# Nanobody variants against an HTH arsR-type domain-containing protein from Actinomycetes

Target sequence: MAARITTERITDHPDADAITLQGVLDALVDPVRRSIVRQLAKAPEDIACGTFDITVSRSTGTHHFKVLRQAGIIRQYYIGTSKMNTLRTDDLDQAFPGLLTAIVDAAARES

Starting nanobody, numbered sequentially along the chain: EVQLVESGGGLVQPGGSLRLSCAASGFTFTTLSNIGWVRRAPGKGEELVARLRRSASFTYYADSVKGRFTISADISKNTAYLQMNSLRVEDTAVYYCARGPTGKGTELRPDIWGQGTLVTVSS

Backbone model:
């Protein structure tokens, strides 16, 4: 059996059936959070915190990731000391078909 | 019911071509989907042959198939494809379509697998 990457250090991801439209919309009101989501959507692999192209302080960035995590938009996990981020694409598409794709496409038009 | 169904396998001579199809049902492929083709040859383990994520303009091919195989998807038909050209005896395997979350590097970690379609390359 191959070893799996564990996420047990981060325990406040909502279950897929607890993700709400209001929570998702509230989390995506902020343009920095939309930029984070767009970067994840355009990446071939998951992205470590601190390597995103965002122009905010580390503490502000940590807040943005927490908001996205608690809304169910991203899942965070560790590889060693690196905190990784992935879009919960399948969970979001199951709950709200087409919503995440539409937001990503719309965010691409923002400057 | 969430399914992936492969088709298009068969017997082909070396140098020939085949196009595999992977029809999804119970869910819809989107540009955010992580789609892959995995093969299992007799007596060998699984090999990730190709991976596609259209939102990232990303394709991956195993070294053994680069320049010969092409992965694609038609979102409007909810179908992924593997075009296999210049086939070799070594390409003989059962080919599986797979979907999975984005992972690290060139890996795919499937949460949905198809049943597989057999490709036999022999003279």
């Amino acid at each position: 059996m191959a070893a799996r990457i564990t996420t047990e250090r981060i325990t406040d991801h909502p279950d897929a059936d607890a993700i709400t439209l209001q929570g998702v919309l509230d989390a995506l009101v902020d343009p920095v959070r939309r930029s984070i989501v767009r970067q994840l959507a355009k990446a071939p692999e998951d992205i470590a915190c601190g390597t995103f192209d965002i122009t905010v302080s580390r503490s502000t960035g940590t807040h943005h990731f927490k908001v996205l995590r608690q809304a169910g938009i991203i899942r965070q996990y560790y590889i060693g000391t690196s905190k990784m981020n992935t879009l919960r694409t399948d969970d979001l598409d199951q709950a709200f078909p087409g919503l995440l794709t539409a937001i990503v496409d719309a965010a691409a038009r923002e400057s | 019911e969430v399914q992936l169904v492969e088709s298009g396998g068969g017997l082909v001579q070396p140098g020939g071509s085949l196009r595999l199809s992977c029809a999804a049902s119970g869910f819809t492929f989107t540009t955010l989907s992580n789609i892959g083709w995995v093969r299992r040859a007799p007596g060998k383990g699984e090999e990730l042959v190709a991976r596609l994520r259209r939102s990232a303009s990303f394709t991956y091919y195993a070294d053994s198939v680069k320049g010969r195989f092409t992965i694609s998807a038609d979102i409007s038909k909810n179908t992924a494809y593997l075009q296999m050209n210049s086939l070799r005896v070594e390409d003989t395997a059962v080919y599986y379509c797979a979907r999975g979350p984005t992972g690290k590097g060139t890996e795919l970690r499937p949460d949905i697998w198809g049943q597989g379609t057999l490709v036999t390359v022999s003279s």

All structures and interface effects described here are computational predictions, not measurements.

## CDR2 and accompanying CDR3 positions

What happens when binder Arg53, in CDR2, is changed to Ser?

Result: This design is expected to be a far weaker binder than the start, which remains the incumbent, or best design so far. Arg53 hydrogen-bonds to the backbone of target Leu40 and Ala43. Serine is probably too short to reach, though the variant cannot be placed reliably.

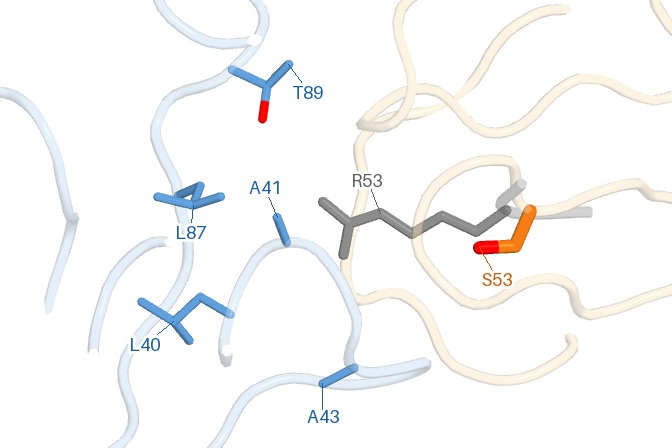
Arg53 to Ser, with the old side chain gray, the new one orange and target residues, including Leu40 and Ala43, blue. In every panel, a dashed line is a polar contact in that particular model; only those that persist from model to model count as bonds in the text.

How do Phe58 to Asp in CDR2 and Gly105 to Val in CDR3 fare?

Result: Much weaker binding is expected. In the incumbent, Phe58 rests against target Pro44, and the Gly105 backbone hydrogen-bonds to target Glu45. Aspartate would suit the nonpolar proline ring poorly, but the new geometry is uncertain and either edit could be responsible.

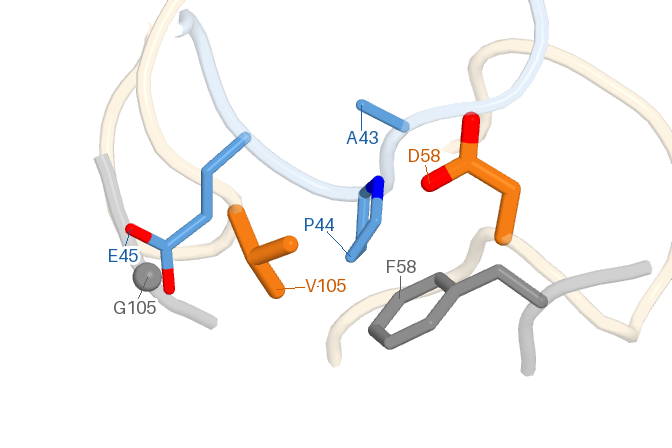
Phe58 to Asp and Gly105 to Val, with target Ala43, Pro44 and Glu45.

What about Ser55 to Asp in CDR2 with Arg109 to Lys in CDR3?

Result: The pair is expected to make a far weaker binder. Ser55 hydrogen-bonds to the backbone of target Ala41, while Arg109 only grazes target Ile5. No dependable complex emerges. One possible reason is that charged aspartate cannot donate a hydrogen bond as serine can.

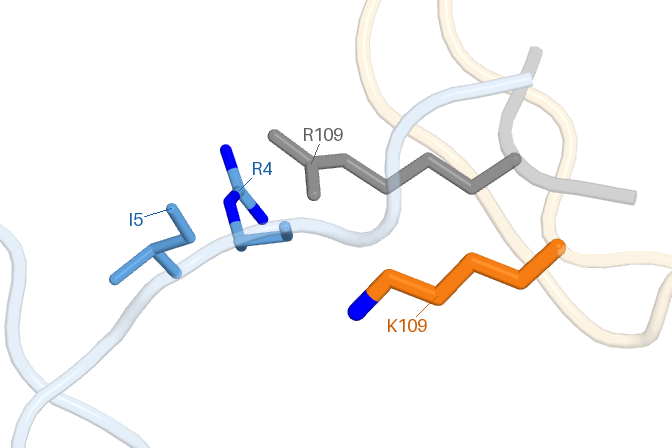
Arg109 to Lys, with target Arg4 and Ile5.

## CDR1 and the target's helices

What follows from Leu32 to Ile in CDR1 with Gly105 to Leu?

Result: Predicted binding weakens. Leu32 nestles among target Ala41, Thr89 and Leu100, all in helices. Isoleucine branches closer to the backbone and may fit less well, or Leu105 may disturb the bond to target Glu45. The model is too uncertain to decide.

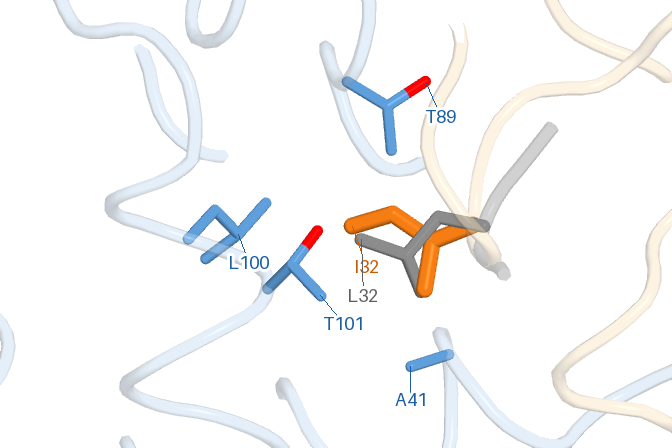
Leu32 to Ile, with target Ala41, Thr89, Leu100 and Thr101.

How does Leu32 to Trp with Arg109 to Tyr compare?

Result: This design is expected to be a weaker binder than the incumbent. Tryptophan may crowd the patch that leucine occupies, while Tyr109 removes a charge at the rim. Neither new side chain has a trustworthy placement.

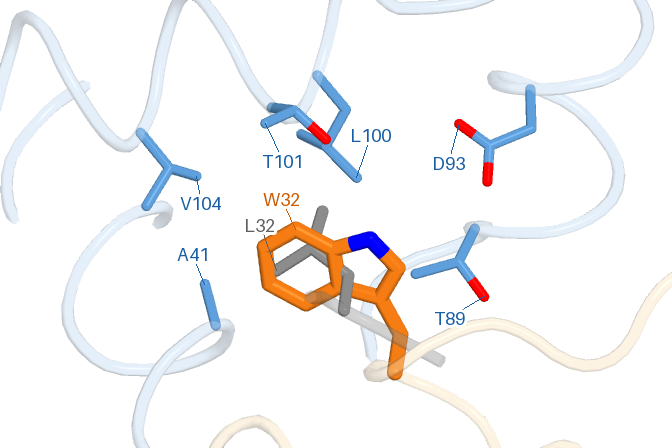
Leu32 to Trp, with target residues including Ala41, Leu100 and Val104.

What do Leu32 to Tyr and, in CDR2, Ala56 to Asp do?

Result: A much weaker binder is expected. Ala56 lies against target Lys42, Ala43 and Pro44, where a larger, charged group may be hard to accommodate. Tyrosine also brings bulk and a hydroxyl to leucine's largely nonpolar site. The new contacts are unresolved.

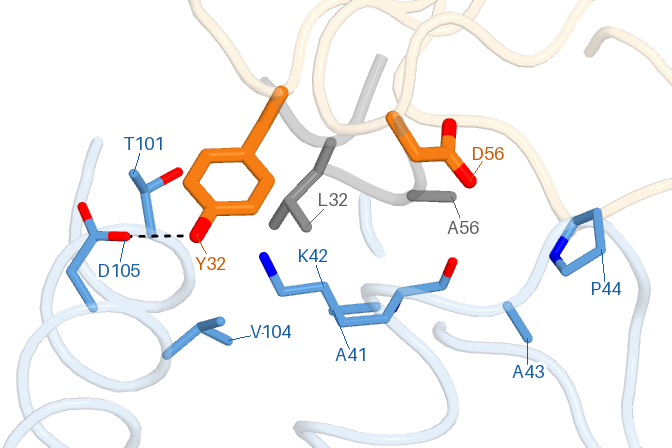
Leu32 to Tyr and Ala56 to Asp, with target residues including Ala41, Lys42, Pro44 and Val104.

And Leu32 to Asn alone?

Result: Binding is predicted to be far weaker, and the complex is poorly defined. Asparagine is close to leucine in size but polar, which suggests that the surface around target Ala41 and Leu100 needs a hydrophobic partner.

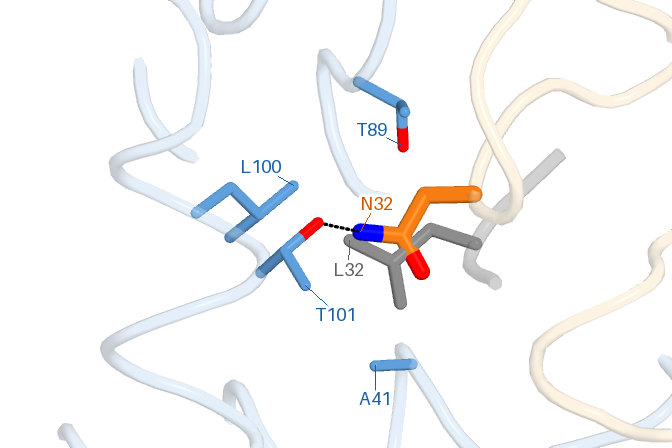
Leu32 to Asn, with target Ala41, Thr89, Leu100 and Thr101.

## Around the target's Ala43–Asp46 loop

What comes of Thr28 to Ser in CDR1 with Lys104 to Arg in CDR3?

Result: This design is expected to be a stronger binder, and both edits pass into the new incumbent. Lys104 only brushes target Glu45 and Ile79, whereas Arg104 settles against Ile79, perhaps helped by its broad, flat end. Ser28 gives up threonine's faint contact with target Asp93. Elsewhere, Arg53 loses its bond to target Leu40, and Ala56 its contact with target Pro44. Neither edit can be credited separately.

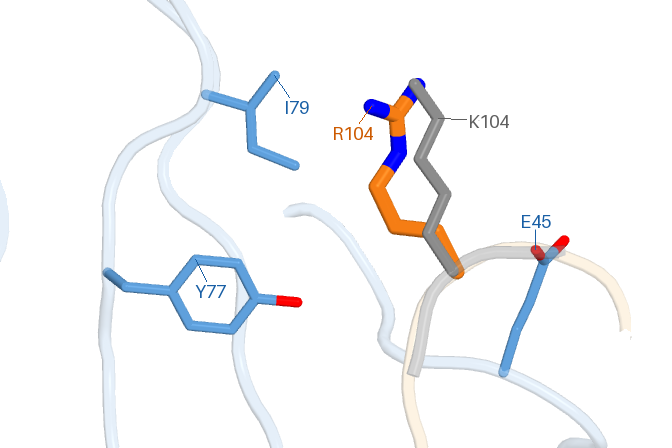
Lys104 to Arg, with target Glu45, Tyr77 and Ile79.

How does CDR3 take Thr102 to Lys with Arg104 to Ile?

Result: Expected binding falls far below the incumbent's. Thr102 sits against target Glu45 and Asp46, and Arg104 against target Ile79. Lysine near acids and isoleucine near isoleucine both look reasonable, and without a reliable structure the loss remains unexplained.

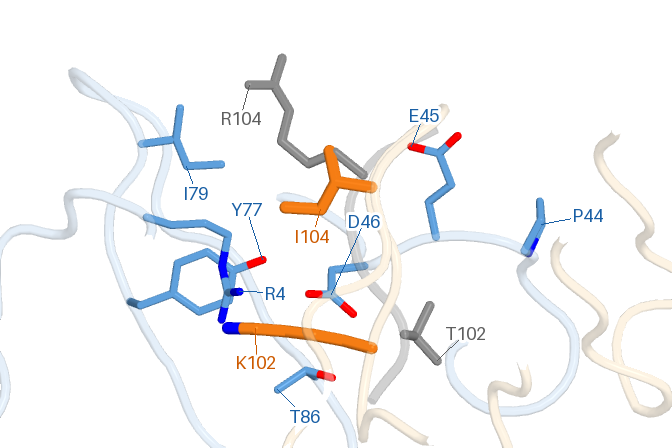
Thr102 to Lys and Arg104 to Ile, with target residues including Glu45, Asp46 and Ile79.

What is the effect of Leu32 to Gln with Ala56 to Arg?

Result: The prediction is a far weaker binder, with no clear docking arrangement. Glutamine puts a polar amide where leucine meets target Ala41, Thr89, Leu100 and Thr101. Arginine may crowd alanine's place beside target Lys42 and Ala43, or repel that lysine.

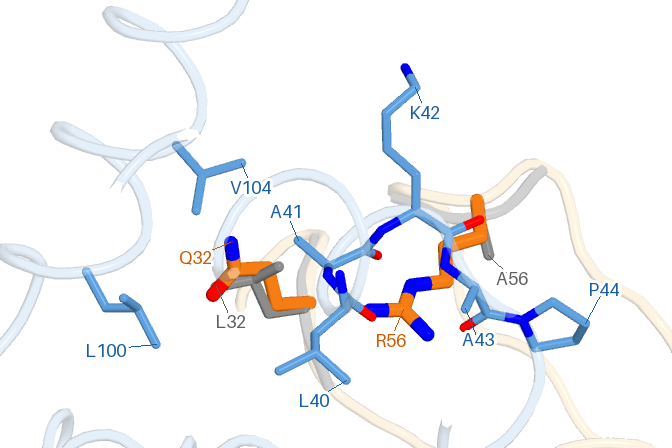
Leu32 to Gln and Ala56 to Arg laid onto the incumbent's pose, with target residues including Ala41, Lys42 and Leu100.

How do Arg51 to Leu in CDR2 and Arg104 to Glu fare?

Result: This design is expected to bind much more weakly. Leucine cannot reproduce Arg51's hydrogen bond to the backbone of target Pro44. Glu104 may lose the contact with target Ile79 and repel target Glu45, although its position is uncertain.

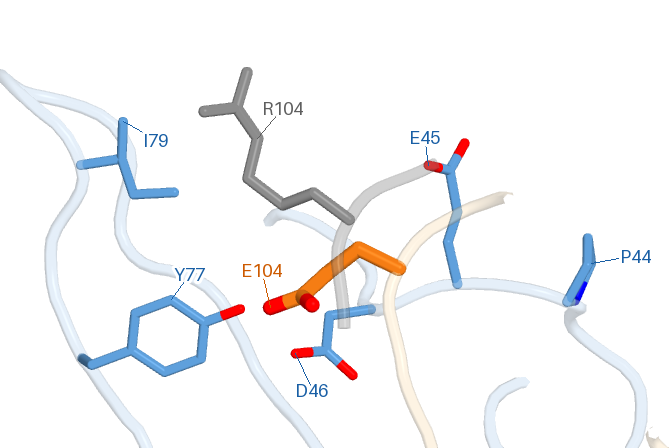
Arg104 to Glu laid onto the incumbent's pose, with target residues including Glu45, Asp46 and Ile79.

What does Arg53 to Lys do alone?

Result: Expected binding is about unchanged, so the incumbent stays. Arg53 leans on target Ala41 and hydrogen-bonds to the Ala43 backbone. Lys53 bonds to the backbone of both target Leu40 and Ala43, and Ala56 regains target Pro44. Either long, positive donor appears to serve.

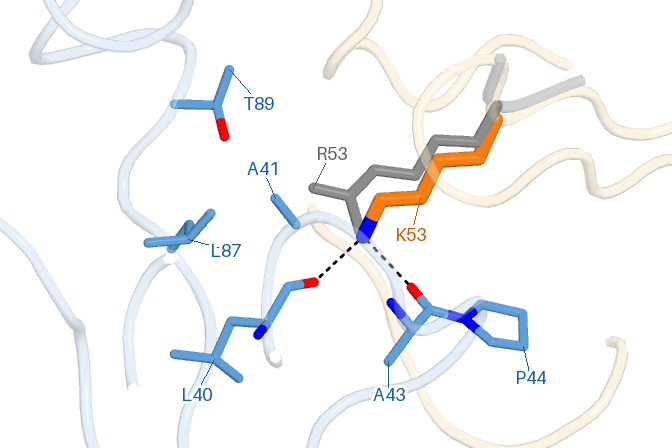
Arg53 to Lys, with target residues including Leu40, Ala41 and Ala43.

What about Arg51 to Ser with Arg99 to Asn in CDR3?

Result: A far weaker binder is expected, and its placement is unreliable. Serine probably cannot reach the backbone of target Pro44, and neutral asparagine cannot keep Arg99's salt bridge with target Asp90. Either loss could matter.

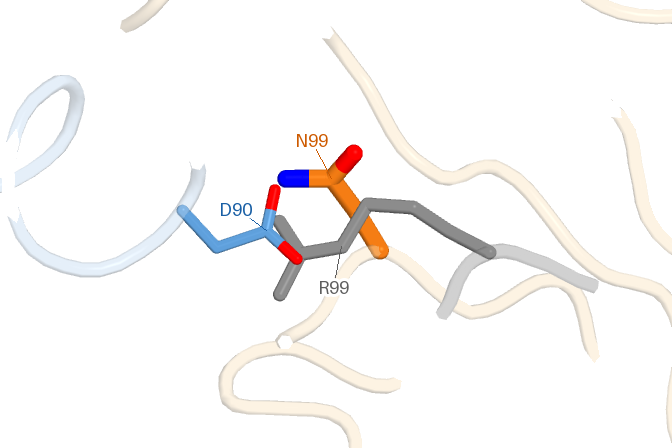
Arg99 to Asn, with target Asp90.

What happens when Arg53 to Lys is joined by Thr106 to Asp in CDR3?

Result: The combination is expected to be a stronger binder and becomes the incumbent. Lys53 again bonds to the backbone of target Leu40 and Ala43, and Ala56 regains target Pro44. Since Lys53 alone changes little, Asp106 seems to make the difference, independently or together with it. The contacts do not show how, as neither Thr106 nor Asp106 consistently meets the target.

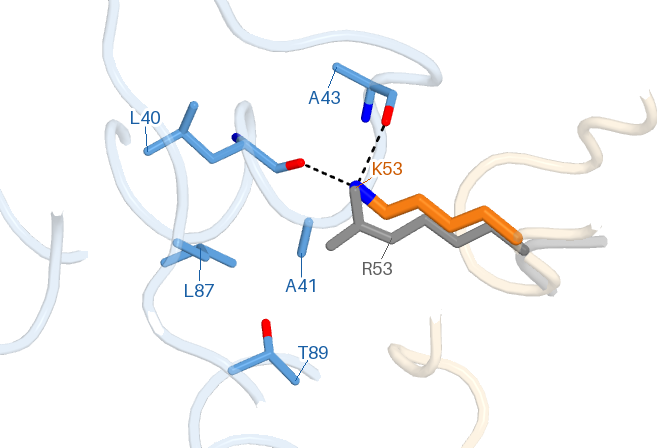
Arg53 to Lys, with target residues including Leu40, Ala43 and Thr89.

## CDR3 and accompanying CDR1 positions

How does Thr102 to Tyr with Arg104 to Trp compare?

Result: Weaker binding is predicted. Residue 102 trades target Glu45 for Arg75, Tyr77 and Thr86. Trp104 still meets target Ile79 but lacks the salt bridge that this incumbent's Arg104 makes with target Glu45, and Leu32 loses touch with target Thr101. The new aromatic contacts apparently do not repay these losses.

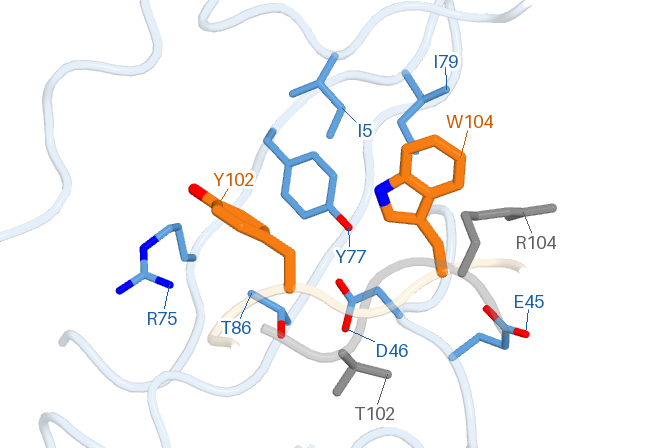
Thr102 to Tyr and Arg104 to Trp, with the old binder laid onto the new pose and target residues including Glu45, Tyr77 and Ile79.

What does Gly105 to Ile do alone?

Result: This design is expected to be a stronger binder and takes over as incumbent. Gly105 by now only skims target Glu45. Ile105 makes a backbone hydrogen bond to it and lays its side chain against target Pro44, plausibly steadying the loop through nonpolar contact. The earlier losses with Val105 and Leu105 may therefore owe more to their companion edits.

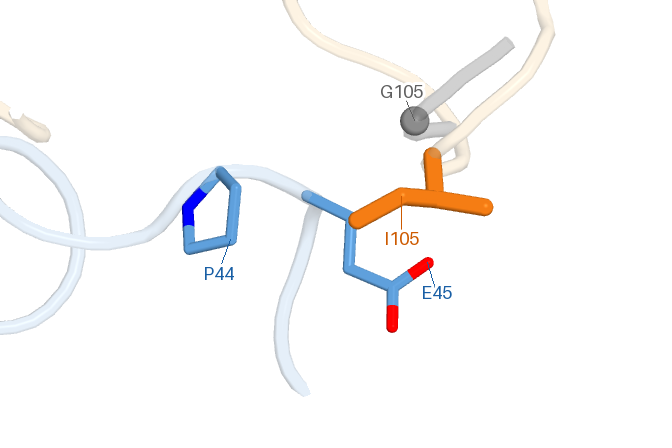
Gly105 to Ile, with target Pro44 and Glu45.

What follows from Ser28 to Thr with Ile105 to Gly?

Result: Much weaker binding is expected. Gly105 keeps the bond to target Glu45 but loses Pro44, while Thr28 merely grazes target Asp93. The binder shifts, bringing its Pro101 against target Thr86 and breaking the backbone bond between its Gly103 and target Asp46. Losing isoleucine probably contributes, though Thr28 may too.

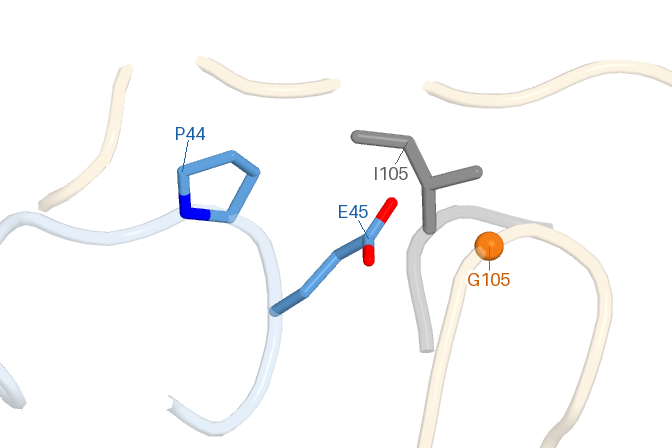
Ile105 to Gly, with target Pro44 and Glu45.

How do Leu32 to Phe and Arg99 to Tyr fare?

Result: The design is expected to be a far weaker binder. Phe32 keeps leucine's partners and adds target Thr101 and Val104. Tyr99 hydrogen-bonds to target Thr89 and Asp90 but forfeits the salt bridge. As the binder shifts, its Thr30 meets target Asp93 and its Asp111 escapes the like charge of Asp90, but Gly103 loses its bond to target Asp46. The added contacts seem worth less than those sacrificed.

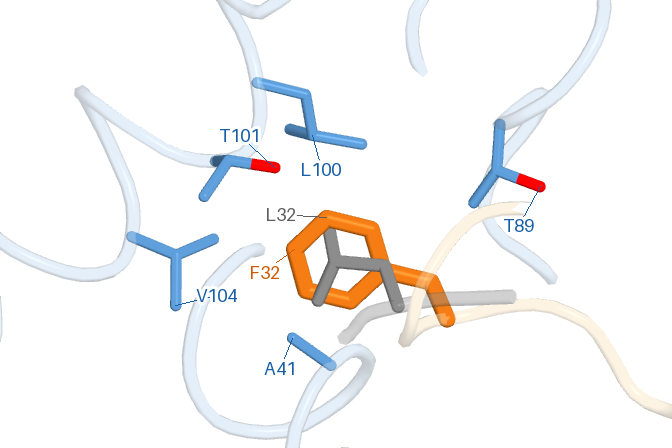
Leu32 to Phe, with target Ala41, Thr89, Leu100, Thr101 and Val104.

## The whole interface

The best design carries Thr28 to Ser, Arg53 to Lys, Lys104 to Arg, Gly105 to Ile and Thr106 to Asp. It is expected to be a far stronger binder than the start, and its interface is confidently predicted.

Final sequence: EVQLVESGGGLVQPGGSLRLSCAASGFSFTTLSNIGWVRRAPGKGEELVARLKRSASFTYYADSVKGRFTISADISKNTAYLQMNSLRVEDTAVYYCARGPTGRIDELRPDIWGQGTLVTVSS

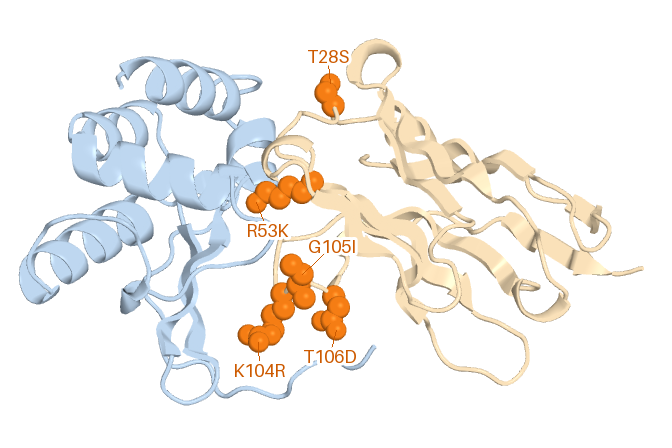
The final complex, with the target pale blue, the binder pale orange and side chains that differ from the start as orange spheres.

The predictions favor a binder that grips the target from Leu40 to Asp46, largely through the target's backbone. In CDR2, that means long, positive donors at 51 and 53, a small donor at 55, a small side chain at 56 and phenylalanine at 58 against target Pro44. In CDR3, they favor hydrophobic Ile105 against the same proline, Thr102 beside target Glu45 and Gly103 bonded to target Asp46. On the target's helices, they favor binder Leu32 in the nonpolar patch and Arg99 paired with target Asp90. Binder Ser28, Arg104 and Asp106 are supported only in combinations.

The predictions disfavor a polar side chain at 32, a short one at 53 and shifts that break Gly103's bond. Aromatics at 32, acids at 55, 56, 58 or 104, large residues at 102 and loss of Arg51 or Arg99 also accompany weaker predicted binding, though that evidence comes only from paired edits.